Client: The target is a DUF2524 domain-containing protein from Sporosarcina.

Target sequence: MNTNAEGEIELLKEQLEKVKQQDRILEEIENRLHKMKDIATYATDHRLSAQERNQLNKQMQEHQAAIKSVENYLTK

Starting antibody Fv: VH: EVQLVESGGVVVQPGGSLRLSCAASGFTFSDYLMSWVRQAPGKGLEWVSLITARAADTYYADSVKGRFTISRDNSKNSLYLQMSSLRAEDTALYYCASEKVGGFGIIYVGMDVWGKGTTVTVSS VL: DIQMTQSPSSLSASVGDRVTITCQASQVIETKLNWYQQKPGKAPKLLIYDASSLHTGVPSRFSGSGSGTDFTFTISSLQPEDIATYYCQQDYNLPLTFGPGTKVDIK

This is the structural model for those sequences.
């Protein structure tokens, strides 16, 4: 039996799921930014070879692309 | 304002020793790789030495290995070059320069900040 | 060590001219090449990194291209303030090495 209280509970469940989705997106972005920071830090502690730089630049570009792909799902 | 200022260049006898300093300001010094680059009178640029941001590694041109020691003190925002067994061919204007790490998809983006240099003259 | 050469060693051109400088590496260096400008009595200034990327604040009349061993630096329309010596520099392996420089003057 659906009542106004049942309708309000269902709306709150939908809002909660939207918040949970936003949290997962932000967590993905945070994880990618941490990996990018780790790459940059490694490059300040060592003078990297050209091959190492090429490998890490590809990883950097991958992380940036992943962030860009999920940013569109953040609420504005 | 981002700035590098070298000091300590003087006239010195062959076989002598000298310590150059480079003071950094306006940026987070501990995040940058630092180099010394020299320029003999009327000549081109010659890379001398590099030290990584936390001083984990140091590197030298063959012409100065065993005679020069690069060091840094990140608490004082300072870079140093200890020179010994100086030779006439070490006569030059000595620059310190910072190397930026990172950039969109590119690690190391060249030496983007340079000081005005300090002159070392090795003369008997 | 990677030796760098530049051509020409010097040139004179008129304001508004297109100026081209070439740089060659003694071995393949991919795109690991930077260009610096040094005006008389001044420190070098980074213009271009990674062969073709324009450094922040550098006028768009400056450009670079190339990969492997052969690289080109171009000033599309020479200005009076572009009087300087230009150096290429490889960033592929230590020791870092510079080209001998190209002196650019106005006629």
């Amino acid at each position: 039996m659906n009542t106004n209280a049942e309708g309000e509970i269902e709306l709150l469940k939908e809002q909660l799921e939207k918040v949970k989705q936003q949290d997962r997106i932000l967590e993905e972005i945070e994880n990618r930014l941490h990996k990018m920071k780790d790459i940059a830090t490694y490059a300040t502690d060592h003078r990297l070879s050209a091959q190492e730089r090429n490998q890490l630049n590809k990883q950097m570009q991958e992380h940036q692309a992943a962030i860009k792909s999920v940013e569109n799902y953040l609420t504005k | 304002e981002v700035q590098l200022v070298e000091s300590g260049g003087v006239v010195v006898q062959p076989g002598g020793s000298l310590r150059l300093s480079c003071a950094a300001s306006g940026f987070t010094f501990s995040d940058y790789l630092m180099s010394w680059v020299r320029q003999a009178p009327g000549k081109g640029l010659e890379w001398v030495s590099l030290i990584t941001a936390r001083a984990a590694d140091t590197y030298y041109a063959d012409s100065v290995k065993g005679r020069f020691t690069i060091s840094r003190d990140n608490s004082k925002n300072s870079l140093y070059l200890q020179m010994s067994s100086l030779r006439a061919e070490d006569t030059a204007l000595y620059y310190c320069a910072s190397e930026k790490v990172g950039g969109f998809g590119i690690i190391y983006v060249g030496m983007d900040v340079w000081g005005k240099g300090t002159t070392v003259t090795v003369s008997s | 060590d990677i030796q760098m050469t530049q051509s020409p060693s010097s040139l004179s051109a008129s304001v508004g001219d297109r100026v081209t400088i070439t740089c060659q590496a003694s071995q393949v260096i991919e795109t690991k090449l930077n260009w610096y400008q040094q005006k008389p009595g001044k420190a070098p200034k980074l213009l271009i990194y990674d062969a073709s990327s324009l450094h922040t604040g550098v006028p768009s009349r400056f450009s670079g291209s190339g990969s492997g061993t052969d690289f080109t630096f171009t000033i599309s329309s020479l200005q009076p303030e572009d009087i300087a010596t230009y150096y290429c520099q490889q960033d592929y392996n230590l020791p870092l090495t510079f080209g001998p420089g190209t002196k650019v003057d106005i006629k």

Consultant: All structures and binding effects here are computed predictions, with no experimental measurement behind them.

Client: I number each chain sequentially, marking the antibody's heavy and light chains H: and L: and leaving target residues bare. The first variant has H:D31->K and H:Y108->R. H:D31 has no stable contact, while H:Y108 lies against R47, L48 and R53 and hydrogen-bonds to the L48 backbone. What happens?

Consultant: Computed binding goes down, so the starting design remains the current lead. H:K31 makes no lasting contact. H:R108 bonds to the A43 backbone but puts a positive charge beside R47 and R53, and that repulsion is the likely cost.

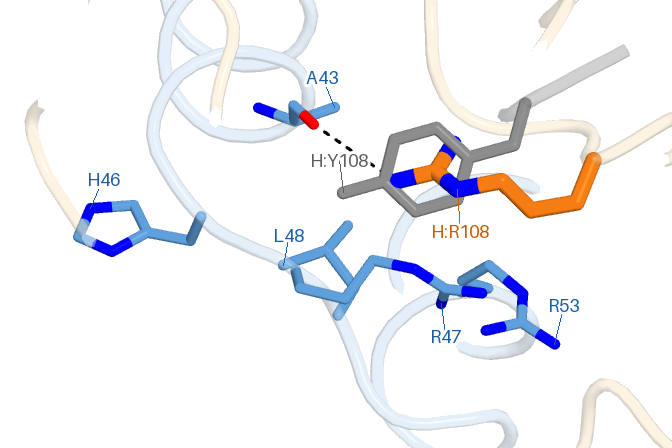
H:Y108->R among A43, H46, R47, L48 and R53, with the old side chain gray, the new one orange and target residues blue. Here and below, any dashes link polar atoms that lie close in one sampled model; only those that persist from model to model count as bonds in the text.

Client: H:L50 and H:Y59, in CDR-H2, both rest against R47. What about H:L50->R with H:Y59->F?

Consultant: The pair is predicted to be strongly deleterious. No reliable bound structure emerges, so there are no new contacts to read. An arginine beside R47 could repel it, though the lost tyrosine hydroxyl may also matter.

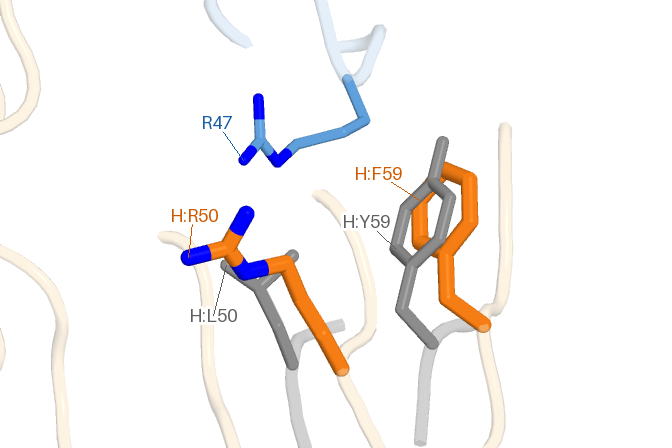
H:L50->R and H:Y59->F beside R47.

Client: Next are H:A56->Y and H:G105->E. The alanine only grazes D45, and the glycine has no regular partner.

Consultant: This is predicted to boost binding and becomes the current lead. H:Y56 lies across D45 and H46, plausibly covering surface that alanine cannot reach, while H:E105 just brushes N57. H:T52 also gains a hydrogen bond to the D45 backbone, and H:I106 settles against I39 and A40. Either substitution could contribute.

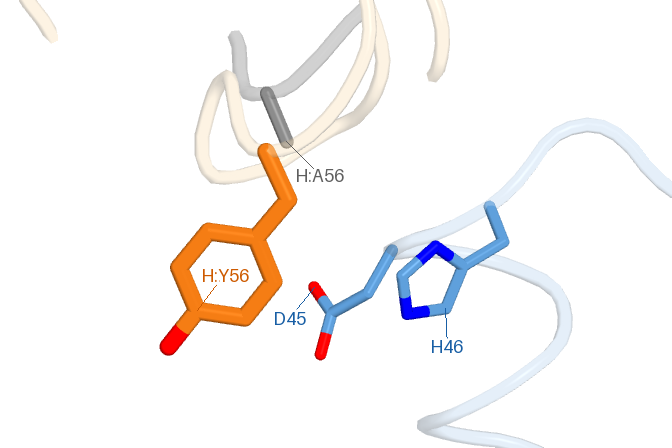
H:A56->Y beside D45 and H46.

Client: How about H:R54->Y, H:Y108->R and L:E30->G? H:R54 forms a salt bridge with D45, H:Y108 hydrogen-bonds to the backbone of A43, H46 and L48, and L:E30 bonds to N54.

Consultant: They are expected to reduce affinity sharply, and the complex cannot be modelled with confidence. Giving up a salt bridge and several hydrogen-bonding groups, while again placing arginine near R47 and R53, is probably too much.

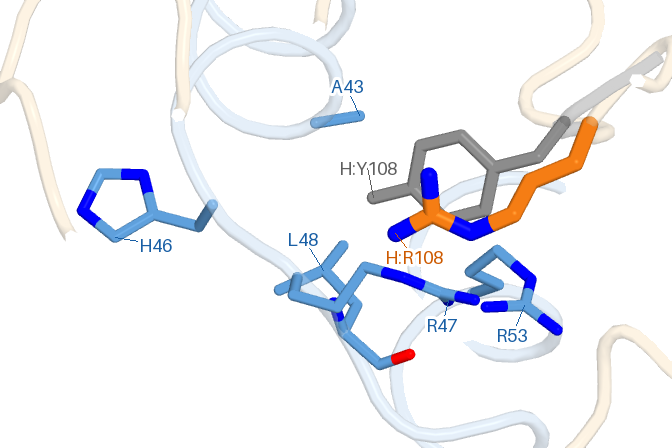
H:Y108->R with A43, H46, R47, L48 and R53.

Client: And H:R54->S, H:I106->K and L:Y92->F? H:R54 pairs with D45, and H:I106 nestles among I39, A40, A43, R53, N57 and M60. L:Y92 touches A50 and shares a backbone hydrogen bond with it.

Consultant: Computed binding falls steeply, with no dependable placement of the antibody. Serine cannot keep the salt bridge, and lysine brings a charge to a largely nonpolar patch of helix. Both are plausible causes, though neither is isolated.

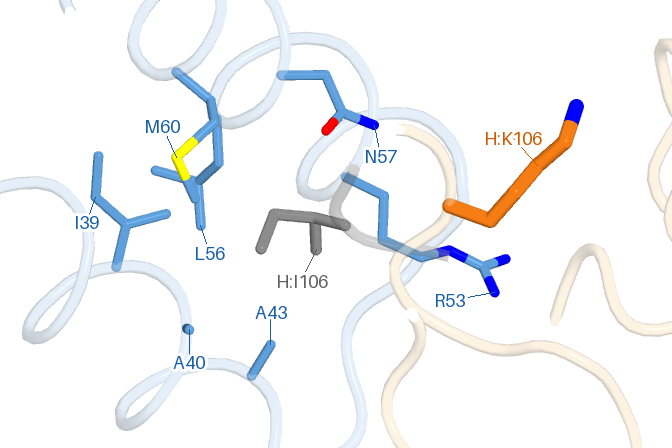
H:I106->K near I39, A40, A43, R53, L56, N57 and M60, with the variant superimposed on the earlier design's pose.

Client: Consider H:Y56->G, H:D57->G, H:Y59->T and L:Y92->L. H:Y56 covers D45 and H46, H:D57 hydrogen-bonds to H46, H:Y59 flanks R47, and L:Y92 meets A50.

Consultant: This set is predicted to weaken binding. The glycines merely skim D45, and H:T59 loses hold of R47, although L:L92 still meets A50. The smaller CDR-H2 residues probably leave too little contact along D45 to R47.

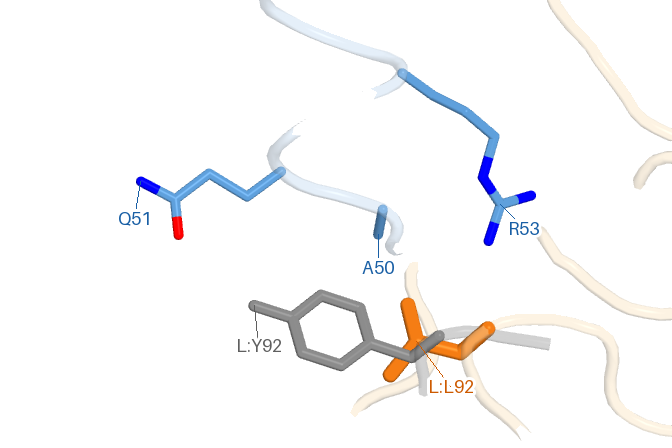
L:Y92->L near A50, Q51 and R53.

Client: What of H:I106->M, L:D91->W and L:Y92->H? H:I106 occupies the patch around I39 and M60, L:D91 forms a salt bridge with R47 and a backbone hydrogen bond to R53, and L:Y92 sits against A50.

Consultant: The combination is predicted to diminish binding greatly. Without a trustworthy structure I can only infer why: tryptophan removes a negative partner of R47 and adds considerable bulk there.

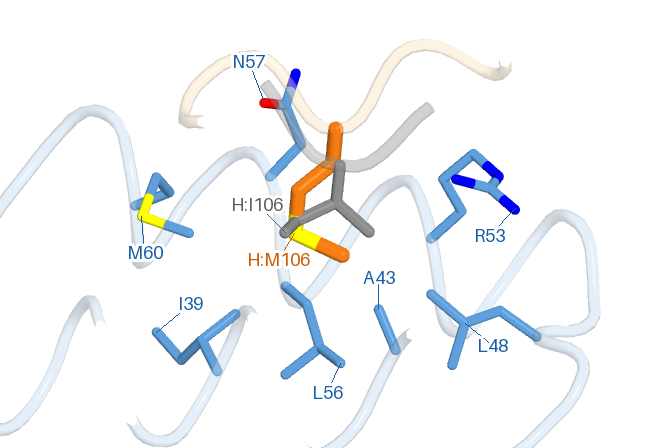
H:I106->M among I39, A43, L48, R53, L56, N57 and M60.

Client: In the light chain, L:K32 contacts A50 and L:L94 contacts R47. How do L:K32->V and L:L94->Y fare?

Consultant: They are predicted to be deleterious. L:Y94 keeps contact with R47, but L:V32 leaves A50 and hardly reaches R53. Heavy-chain packing against A40, R47 and L48 also thins, suggesting that the antibody sits less snugly.

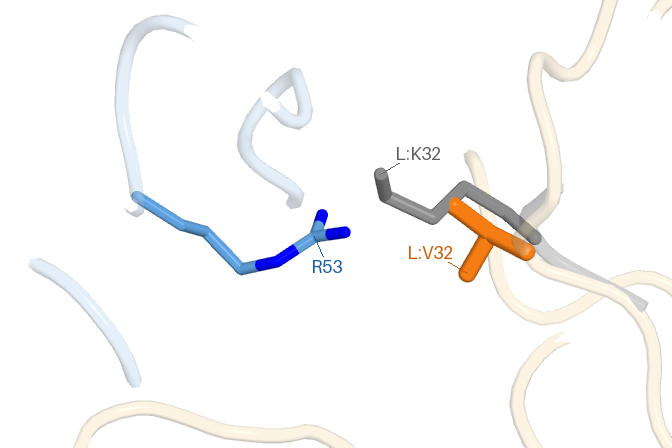
L:K32->V near R53, with the earlier binder superimposed on the new pose.

Client: Take H:Y56->F, H:V101->S, L:N93->D and L:L94->P. H:Y56 lies on D45 and H46, H:V101 on A43 and T44, and L:L94 on R47. L:N93 grazes S49 and A50.

Consultant: Computed binding drops. H:F56 and L:P94 keep their partners and L:D93 brushes S49, but H:S101 scarcely reaches A43 and T44. The salt bridge from H:E99 to R47 and the backbone bond from L:Y92 to A50 disappear too. Losing valine's nonpolar packing is one of several possible causes.

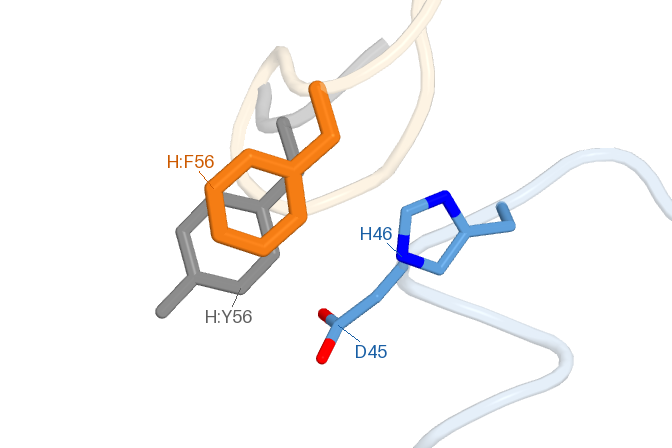
H:Y56->F beside D45 and H46.

Client: Suppose three tyrosines change: H:Y56->I, H:Y59->N and H:Y108->W. The first covers D45 and H46, the second touches R47, and the third bonds to the target backbone while lying against R47, L48 and R53.

Consultant: That is expected to reduce affinity. H:I56 retains only D45, and H:N59 makes scant contact with R47. H:W108 preserves the packing but loses the hydrogen bonds, which suggests that this site needs tyrosine's hydroxyl as well as a ring.

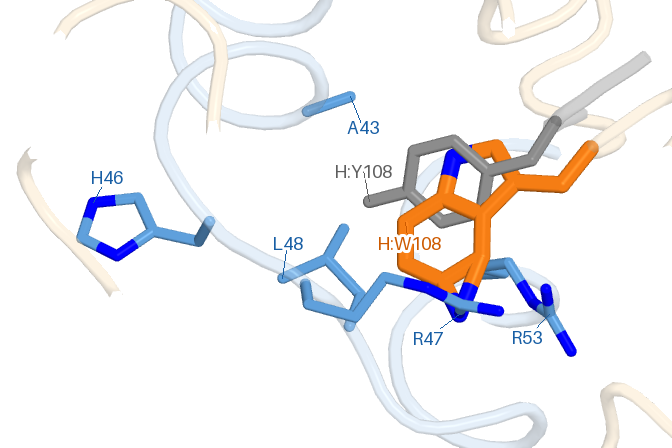
H:Y108->W among A43, H46, R47, L48 and R53.

Client: Now H:D31->L, H:L33->E, H:Y108->T and L:D91->T. H:D31 brushes T44, H:L33 touches T44 and R47, H:Y108 grips the loop around R47, and L:D91 pairs with that arginine's charge.

Consultant: This variant is predicted to weaken binding severely, and its bound arrangement is uncertain. Threonine has neither tyrosine's reach nor aspartate's charge, so the hold on the R47 loop probably fails from both chains.

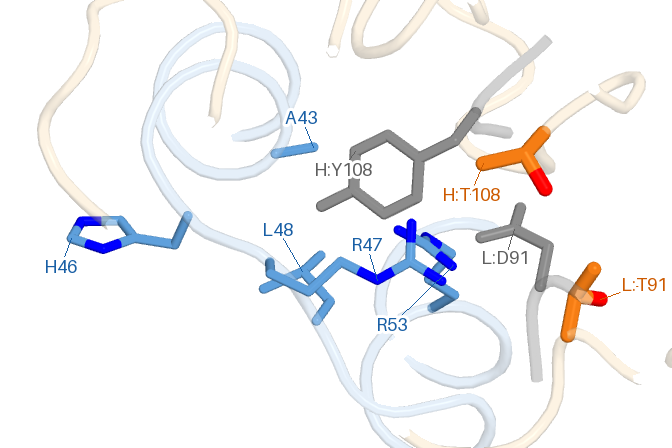
H:Y108->T and L:D91->T with A43, H46, R47, L48 and R53.

Client: What about H:D57->E, L:K32->E and L:D91->E? H:D57 hydrogen-bonds to H46, L:K32 rests on A50, and L:D91 bridges to R47.

Consultant: Computed binding goes up, and all three carry forward into the current lead. H:E57 keeps H46 and also bonds to the R47 backbone. L:E32 forms a salt bridge with R53, and L:E91 maintains the one with R47. Longer reach and better charge pairing apparently outweigh the contacts R47 loses with H:L33, H:L50 and H:E99.

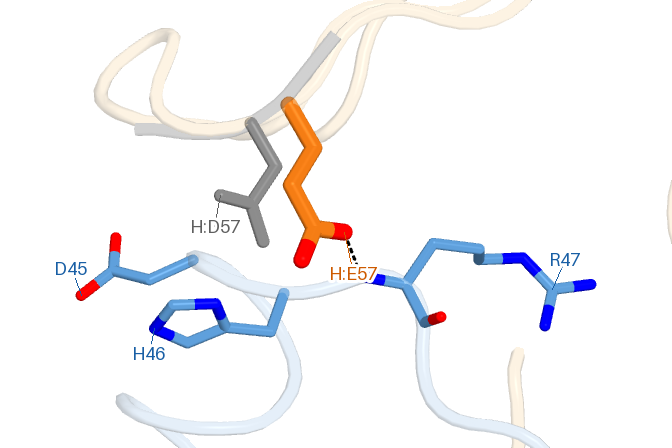
H:D57->E beside D45, H46 and R47.

Client: Then come H:T52->L, H:A53->E and H:G103->Q. H:T52 touches D45 and H46 and bonds to the D45 backbone, H:A53 shares a backbone hydrogen bond with T44, and H:G103 skims M60.

Consultant: These are predicted to diminish binding. H:L52 and H:E53 still touch the same neighbors, but both hydrogen bonds vanish, and H:Q103 remains marginal. Leucine lacks threonine's hydroxyl, and larger side chains may hinder the close approach of the backbones.

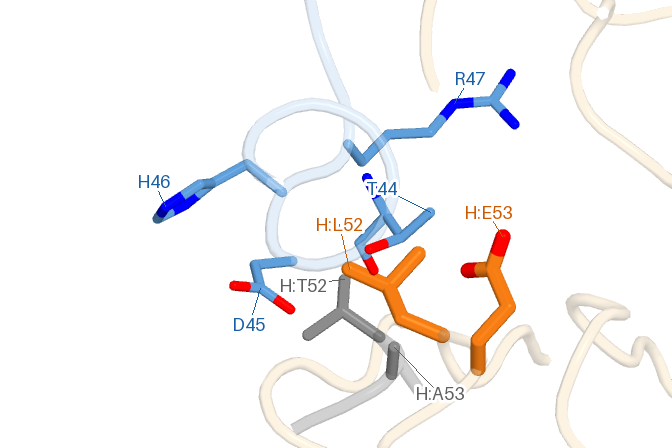
H:T52->L and H:A53->E along T44, D45, H46 and R47.

Client: How about H:F104->Y, H:E105->K, H:V109->E and L:E91->D? H:F104 lies against M36 and Q64, H:E105 grazes N57, H:V109 has no stable contact, and L:E91 pairs with R47.

Consultant: The set is expected to enhance affinity and becomes the current lead. H:Y104 and the restored L:D91 keep their predecessors' interactions, H:K105 only brushes N57 and M60, and H:E109 finds no steady partner. The contacts do not explain the gain.

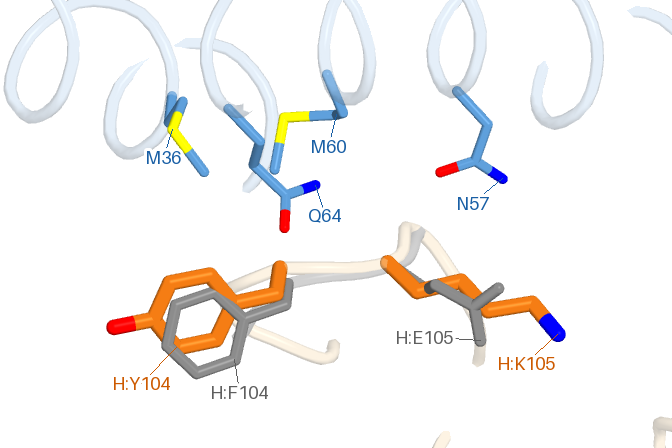
H:F104->Y and H:E105->K near M36, N57, M60 and Q64.

Client: And H:L33->F with H:Y104->Q? H:L33 touches T44, while H:Y104 covers M36 and Q64 and bonds to Q64 through its backbone.

Consultant: The pair is predicted to be deleterious. H:F33 adds contact with R47, but H:Q104 leaves M36 and only skims M60 and Q64. Some packing on A40, D45 and H46 also goes. The missing ring may be responsible, or the bulkier H:F33 may unsettle its neighbors.

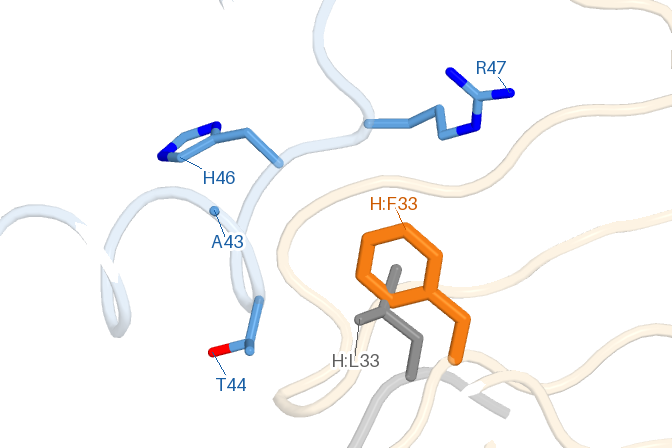
H:L33->F near A43, T44, H46 and R47.

Client: Which design is best overall?

Consultant: The current lead, carrying H:A56->Y, H:D57->E, H:F104->Y, H:G105->K, H:V109->E and L:K32->E relative to the start. Its predicted binding is far stronger than the starting design's, with moderate confidence in the modelled interface.

Its sequence: VH: EVQLVESGGVVVQPGGSLRLSCAASGFTFSDYLMSWVRQAPGKGLEWVSLITARAYETYYADSVKGRFTISRDNSKNSLYLQMSSLRAEDTALYYCASEKVGGYKIIYEGMDVWGKGTTVTVSS VL: DIQMTQSPSSLSASVGDRVTITCQASQVIETELNWYQQKPGKAPKLLIYDASSLHTGVPSRFSGSGSGTDFTFTISSLQPEDIATYYCQQDYNLPLTFGPGTKVDIK

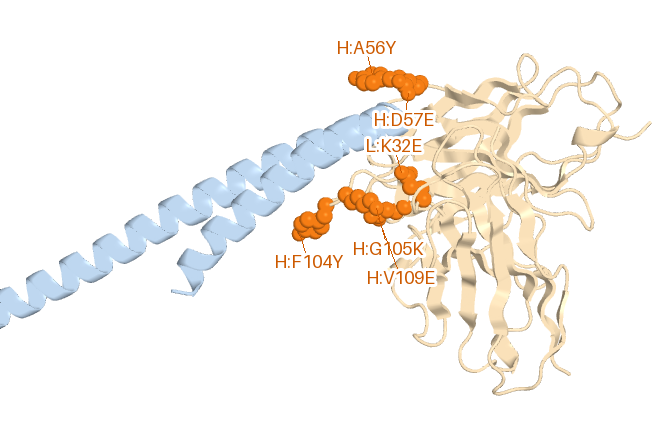
The final complex, with the target pale blue, the binder pale orange and side chains that differ from the start as orange spheres.

Client: So what does this target want from a binder?

Consultant: The predictions favor a close grip on T44 to L48, with complementary charges: an acid at L:91 for R47, glutamate at L:32 for nearby R53, and arginine at H:54 for D45. They favor tyrosine at H:108 for packing and hydrogen bonds to the backbone, tyrosines at H:56 and H:59, glutamate at H:57, and small residues like H:T52 and H:A53. Against the helices, they prefer nonpolar H:V101 and H:I106 and an aromatic ring at H:104.

They disfavor added positive charge beside R47 and R53, a charge at H:106, loss of the salt bridges from H:54 or L:91, and trimming the contacting rings. Since every variant combines substitutions, each single-position preference remains an inference.